The binder covers a patch of an SH3b domain-containing protein from Rhodobacterales where short strands meet a long loop, rich in aromatic and charged side chains, and the C-terminal tail. It is a nanobody, numbered sequentially along its chain, as is the target. All structures and binding outcomes here are computed by a predictive model, not measured.

Target: MLRHFLLASALAGVATLAGANDLDVPITENPYRDCEAAWYSIGQVQGLNPDGDGFLSVRSGPGSHFRKLDEVYNGDRLTIYEARGDWFGVVYRDDGSDFGCSTTPRPLPYRFKGWVHRNWVRVLDIG

Starting nanobody: QVQLQESGGGLVQAGGSLRLSCAASGNTFSLLPVGWYRQAPGKEREFVAAISLYGRTNYADSVKGRFTISRDNAKNTVYLQMNSLKPEDTAVYYCASLIEGYWGQGTQVTVSS

Here is the predicted structure of the unmutated complex.
């Protein structure tokens, strides 16, 4: 009886957290039903002042008011999946996973994802 | 806000050529990859061609060798040169930047036999 009560409490806790996610604003991968379409770009972080903090914040949403999740540095490669105003939705670190291309729009399934300010990202002619 | 406007559509005989333009306005950055898509009556919209920021191209098999996509970043404009047109190329043609989420309103291309 006590063990069933603890399990019921844990399930109730899980249900209340089911709406939470890594990002406040999800990044959408949108191949537009054709994985041959140009649905991403490759970028490289550049232009950060080495005498300052030396990093670009990775945020939970496309704005400076969203919580900071991580940091990237000059030279880091990013895969750009979405842009909203001055912000890129990116994957910023390889986690060894390969989810392939979806034929329908979906939230990015990769672990290391977030929003960065596009002013510090040079788009490369690769990918 | 950013707007994409297609132009250059029309009626052409089979074997003829048309050049479509996609002009972007209201943006302060060059668009990332831009694609052309088409939708024939009763069919789903399909990919035609795409061009990266720096000119790398990709084409649907059905248009490869006949269509050429290009861009002029100084003018914020992407082009689709369509040669050797066939009746099956008849569709509304749209330009889009999927990463940025912008779509044009479309331009009609009609190829008569």
């Amino acid at each position: 009886m006590l063990r069933h009560f603890l399990l019921a409490s844990a399930l109730a806790g899980v249900a209340t957290l089911a709406g939470a996610n890594d990002l406040d604003v999800p990044i959408t991968e949108n191949p537009y039903r054709d994985c041959e379409a140009a649905w991403y770009s490759i970028g490289q972080v550049q232009g950060l002042n080495p005498d300052g903090d030396g990093f670009l914040s990775v945020r939970s949403g496309p704005g400076s008011h969203f919580r900071k999740l991580d940091e990237v540095y000059n030279g880091d490669r990013l895969t750009i999946y979405e842009a909203r105003g001055d912000w890129f939705g990116v994957v910023y670190r390889d986690d060894g996973s390969d989810f392939g291309c979806s034929t329908t729009p979906r939230p990015l399934p990769y672990r290391f994802k977030g929003w960065v300010h596009r002013n510090w990202v040079r788009v490369l002619d690769i990918g | 806000q950013v707007q994409l406007q297609e132009s250059g559509g029309g009626l052409v005989q089979a074997g003829g050529s048309l050049r479509l333009s996609c002009a972007a306005s209201g943006n302060t950055f060059s668009l990332l990859p831009v694609g052309w898509y088409r939708q024939a009556p009763g069919k789903e919209r399909e990919f035609v061609a795409a061009i990266s920021l720096y000119g790398r191209t990709n084409y649907a098999d059905s248009v490869k060798g006949r269509f050429t996509i290009s861009r002029d970043n100084a003018k914020n404009t992407v082009y689709l040169q369509m040669n050797s047109l066939k009746p099956e190329d008849t569709a509304v043609y749209y330009c889009a930047s999927l990463i940025e989420g912008y779509w044009g309103q479309g331009t009609q291309v009609t190829v008569s036999s």

Initially, the binder's CDR1 lies against target Ala38, Phe88, Arg118 and Val123, while CDR2 follows the target's Val123 to Asp125. In CDR3, Ile99 nestles among target Trp39, Tyr40, Tyr81 and Glu82. The framework meets target Tyr32, Arg33 and Asp34. Mutations are always in the binder, and the baseline is the best design so far.

## Trial 1

Ser30 to Lys, Tyr54 to Ser and Leu98 to Glu bring a large predicted loss, with no reliable placement of the binder. Ser54 lacks the ring that covered target Val123 to Asp125, Glu98 puts charge where leucine met target Tyr32, and Lys30 could repel target Arg118. Any of these might be responsible.

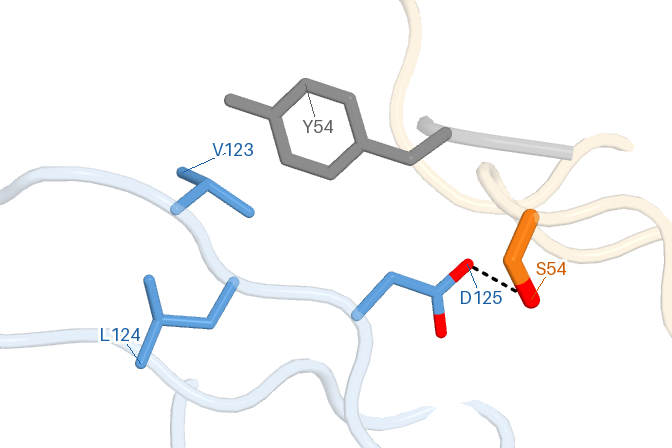
Tyr54 to Ser by target Val123, Leu124 and Asp125, with the old side chain gray, the new one orange and target residues blue. In every panel, a dashed line is a polar contact in that particular model; only those that persist from model to model count as bonds in the text.

## Trial 2

With Ser30 to Tyr and Ile99 to Asp, the binder is far less likely to bind, by the model, which cannot settle on a pose. Aspartate would bury a charge among the target's aromatic rings and near its Glu82. That is a plausible cause, though the bulkier Tyr30 may contribute.

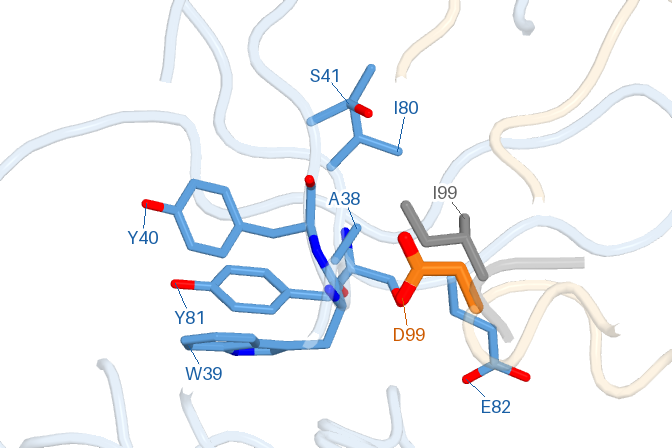
Ile99 to Asp, laid onto the earlier design's pose, by target Trp39, Tyr40 and Tyr81.

## Trial 3

Phe29 to Tyr and Leu98 to Phe make predicted binding stronger. Tyr29 keeps a ring against target Arg118 and adds a hydroxyl, while position 98 trades target Tyr32 for Trp39. Binder Arg56 also gains a salt bridge to target Asp125. Their shares of the gain cannot be separated, and both mutations enter the baseline.

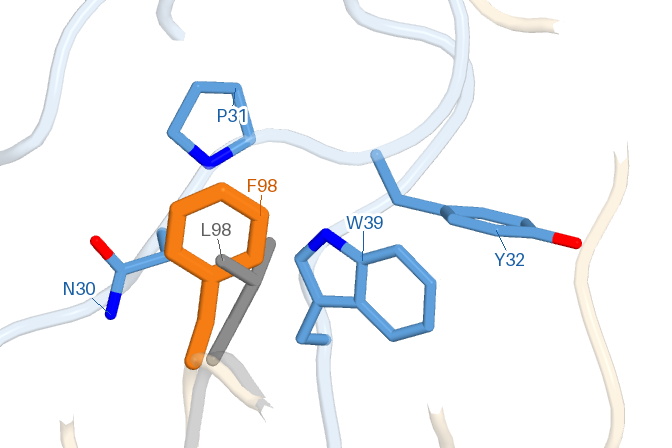
Leu98 to Phe by target Tyr32 and Trp39.

## Trial 4

Tyr29 to Trp, Arg56 to Ser and Asn58 to Lys make predicted binding much weaker. Trp29 still meets target Arg118, Ser56 replaces the salt bridge to target Asp125 with a hydrogen bond, and Lys58 reaches target Ile126 and Gly127. Binder Leu53 and Tyr54 lose contact with target Val123 and Asp125, respectively, suggesting that CDR2 sits less snugly.

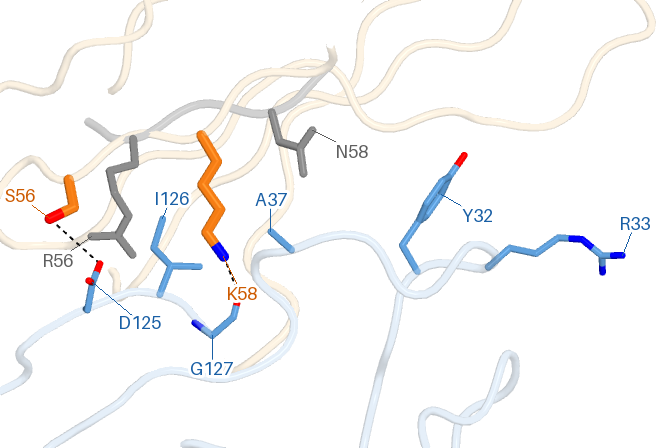
Arg56 to Ser and Asn58 to Lys, with target Asp125, Ile126 and Gly127.

## Trial 5

Tyr29 to Trp, Ser52 to Met and Arg56 to Ser give a large predicted loss. The model finds no dependable complex in which to inspect new contacts. This trial shares Trp29 and Ser56 with the previous one, so either could be at fault, as could the larger Met52 beside target Asp125.

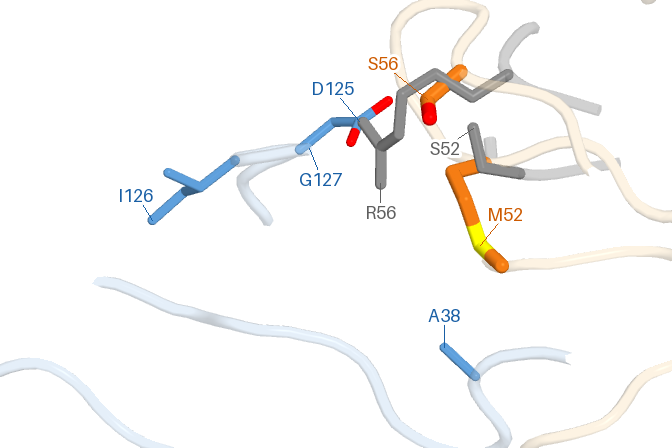
Arg56 to Ser and Ser52 to Met near target Asp125 and Ile126.

## Trial 6

After Pro33 to Ile and Asn58 to Lys, the binder is more likely to bind, by the model. Ile33 extends proline's contact with target Trp39 to Tyr40. Where asparagine had no steady partner, Lys58 lies against target Trp39 and forms a salt bridge with Glu36. Binder Leu32 also reaches target Ile80, although CDR2 gives up some contact. Added nonpolar burial and charge pairing could both help, and both mutations are kept.

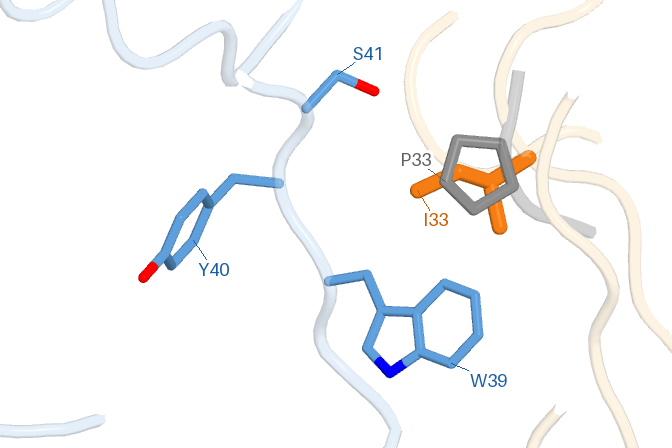
Pro33 to Ile by target Trp39, Tyr40 and Ser41.

## Trial 7

Predicted binding is much weaker with Tyr29 to Phe and Ile33 to Phe. In the baseline, the Tyr29 hydroxyl hydrogen-bonds to target Asp86; phenylalanine cannot, and retains only Arg118. Phe33 leaves target Trp39 and lies against Ala38, Tyr40 and Ser41. The missing hydroxyl, the extra bulk or both may explain the loss.

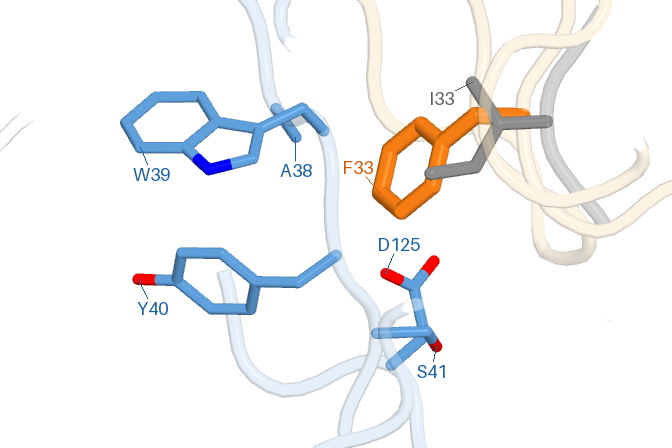
Ile33 to Phe among target Ala38, Trp39, Tyr40 and Ser41.

## Trial 8

Tyr54 to Trp and Gly55 to Asp produce a predicted loss. Trp54 stays against target Leu124 and Asp125 but loses Val123, including tyrosine's hydrogen bond to its backbone. Asp55 finds no partner and adds negative charge near an already acidic tail. Binder Leu32 also slips off target Ile80.

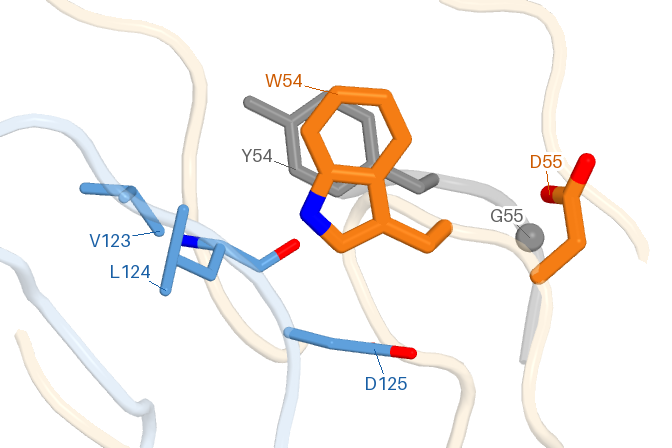
Tyr54 to Trp and Gly55 to Asp by target Val123, Leu124 and Asp125.

## Trial 9

Ile33 to Tyr, Ala50 to Val and Tyr54 to Trp leave the binder far less likely to bind, by the model. Tyr33 exchanges target Tyr40 for Ser41, and Val50 presses closer to target Trp39. Trp54 covers the same stretch as tyrosine without the hydrogen bond, and binder Leu32 again loses target Ile80. Crowding around target Trp39 is one possible explanation.

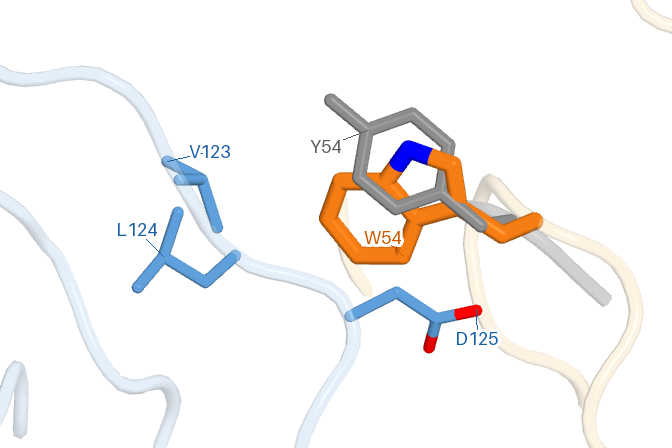
Tyr54 to Trp along target Val123, Leu124 and Asp125.

## Trial 10

A large predicted loss follows Ser52 to Ile and Phe98 to Trp, and the binder's position becomes uncertain. Isoleucine removes the serine's hydrogen bond to target Asp125 and branches close to the backbone. Tryptophan enlarges a side chain that only grazed target Tyr32 and Ala37. Either may be hard to accommodate.

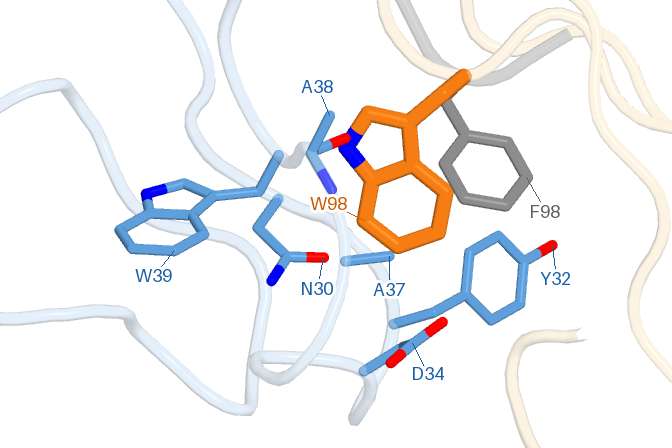
Phe98 to Trp near target Tyr32, Ala37 and Trp39.

## Trial 11

Leu32 to Asn and Gly55 to Thr make predicted binding much weaker. Leucine sat in a nonpolar cluster of target Ile80, Phe88 and Val123, whereas the polar asparagine only brushes Ser41 and Val123. Leaving that cluster uncovered is the likelier cause, although Thr55, which has no steady partner, could strain the CDR2 turn.

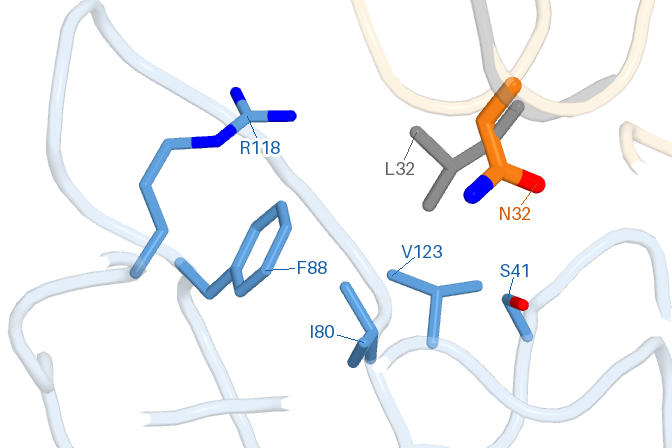
Leu32 to Asn by target Ile80, Phe88 and Val123.

## Trial 12

Ser52 to Met, Arg56 to Ser and Phe98 to Leu give a predicted gain. Met52 lies against target Asp125 instead of hydrogen-bonding to it, while Ser56 and Leu53 make new hydrogen bonds to that residue. Leu53 regains target Val123, though Tyr54 loses its bond there, and Ile33 shifts from target Trp39 to Ala38. Leu98 touches the target only lightly.

All three mutations join the baseline. Met52 and Ser56 also appeared in trial 5, so that loss probably reflects Trp29 or other differences in their surroundings.

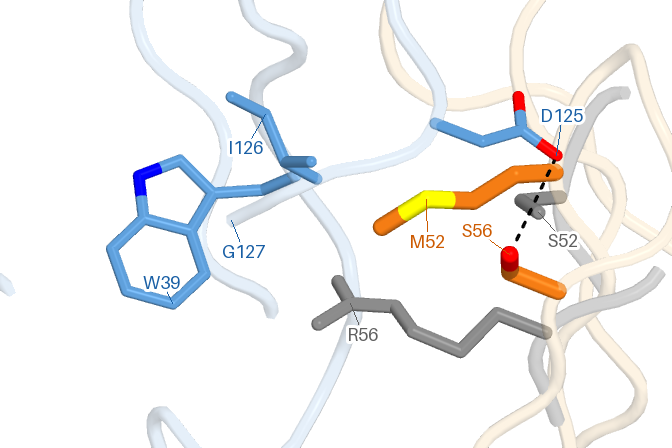
Arg56 to Ser and Ser52 to Met by target Asp125 and Ile126.

## Trial 13

With Tyr29 to Trp, Leu53 to Phe and Ile99 to Met, predicted binding is far weaker. Trp29 holds neither target Asp86 nor Arg118, and Phe53 loses target Val123. Met99 keeps its backbone bond to target Ala83 but no longer fits against Ser41 or Glu82. The framework's contact with target Tyr32 thins, and its salt bridge to Arg33 breaks. Every variant carrying Trp29 has lost heavily, though always with other mutations present.

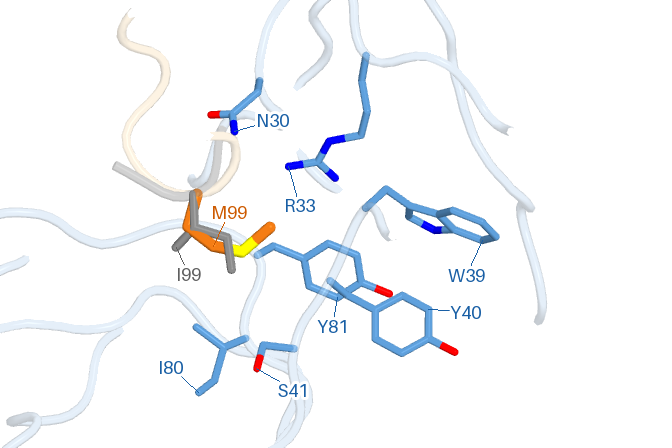
Ile99 to Met among target Trp39, Tyr40, Ser41 and Tyr81.

## Trial 14

Ser30 to Ala and Leu53 to Pro cause a large predicted loss and leave no trustworthy pose. Ser30 only skimmed target Arg118, but Leu53 met target Val123 and bonded to Asp125 through its backbone. Proline lacks an amide hydrogen and restricts the backbone, so it probably disrupts this arrangement.

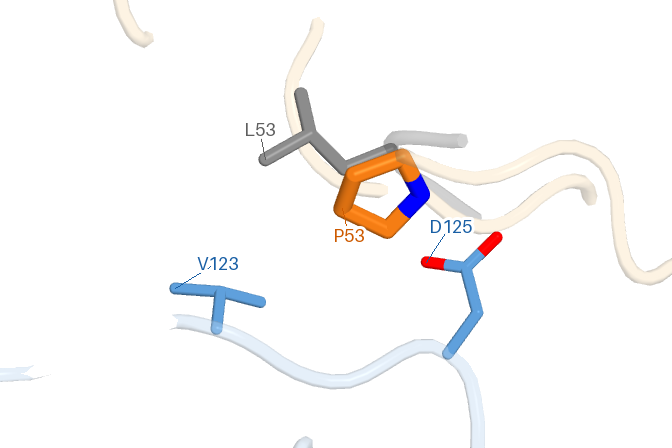
Leu53 to Pro, laid onto the earlier design's pose, by target Val123 and Asp125.

## Trial 15

Tyr29 to Gly and Leu98 to Ser make the binder less likely to bind, by the model. Glycine gives up target Asp86 and Arg118. Ser98 adds hydrogen bonds to target Tyr32 and Ala38, but binder Ile99 loses target Trp39 and Ser41, and binder Asp61 approaches the like-charged target Glu36. The new bonds apparently do not make up the difference.

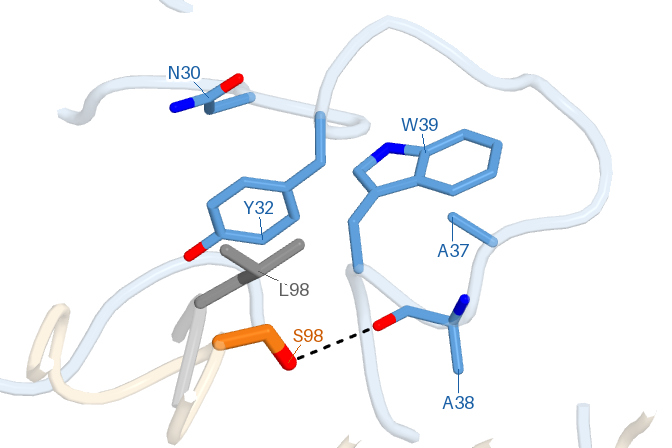
Leu98 to Ser by target Tyr32, Ala38 and Trp39.

## Trial 16

Predicted binding is much weaker after Ile33 to Met and Leu98 to Tyr, with no convincing complex. Both old side chains lay near target Ala38, so larger or longer replacements might compete for room. Phenylalanine was accepted at position 98 earlier, however, so a ring alone does not explain the result.

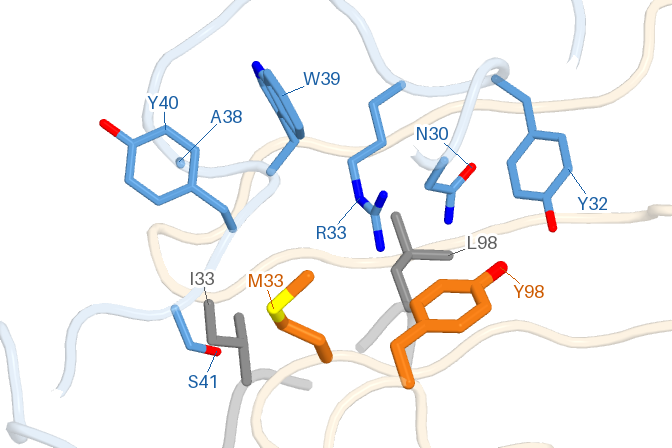
Leu98 to Tyr and Ile33 to Met near target Tyr32, Ala38 and Trp39.

## Trial 17

Met52 to Ser and Ser56 to Arg bring a predicted loss. Both restored residues hydrogen-bond to target Asp125, but the backbones of binder Leu53 and Gly55 no longer do. Because Leu98 stays, this reversal isolates the benefit of Met52 and Ser56 as a pair. They seem to let the CDR2 backbone close around the aspartate.

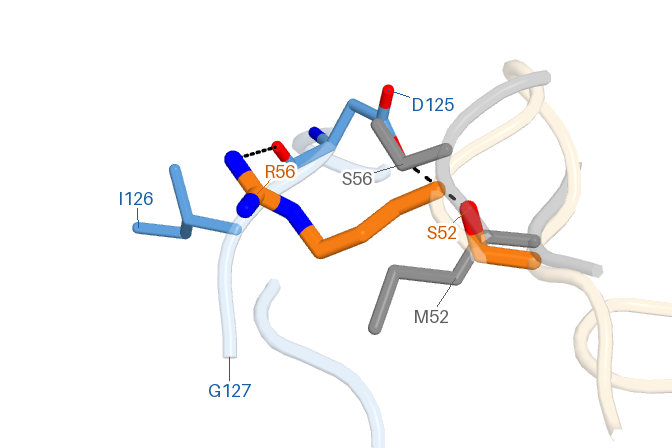
Ser56 to Arg and Met52 to Ser by target Asp125 and Ile126.

## The resulting design

The best design comes from trial 12 and carries Phe29 to Tyr, Pro33 to Ile, Ser52 to Met, Arg56 to Ser and Asn58 to Lys. Its predicted binding is much stronger than that of the starting nanobody, and the model is confident of the interface.

Final nanobody: QVQLQESGGGLVQAGGSLRLSCAASGNTYSLLIVGWYRQAPGKEREFVAAIMLYGSTKYADSVKGRFTISRDNAKNTVYLQMNSLKPEDTAVYYCASLIEGYWGQGTQVTVSS

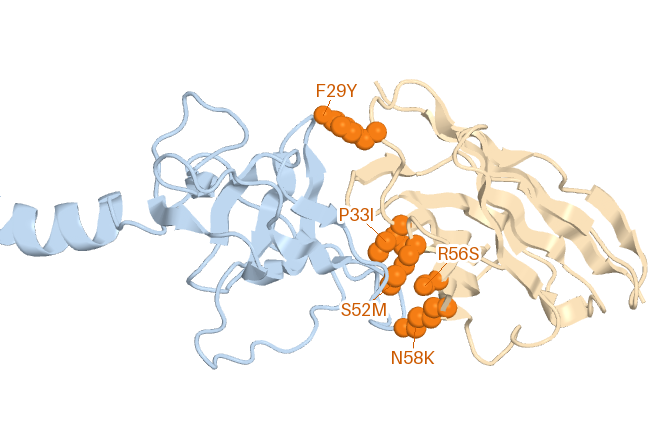
The whole final complex, with the target pale blue, the binder pale orange and side chains that differ from the start as orange spheres.

## What this target wants

The predictions favor aliphatic side chains on the target's nonpolar patches: binder Leu32 on Ile80, Phe88 and Val123, and binder Ile99 among Trp39, Tyr40 and Tyr81, with a backbone bond to Ala83. Binder Ile33 suits target Ala38. At binder position 29, tyrosine offers a ring for target Arg118 and a hydroxyl for target Asp86.

Around target Asp125, the model prefers backbone hydrogen bonds from the binder's Leu53, Tyr54, Gly55 and Ser56, with Met52 alongside. Framework Tyr37, Arg45 and Trp103 hold target Tyr32, and binder Glu44 pairs with target Arg33, though none of these was varied. Lys58 ends without a steady contact, so its role is uncertain.

The predictions argue against polar replacements at binder positions 32 and 99, aromatic rings at 33, proline at 53, and tryptophan at 29, 54 or 98. These mutations were all tested alongside others, so each warning remains an inference.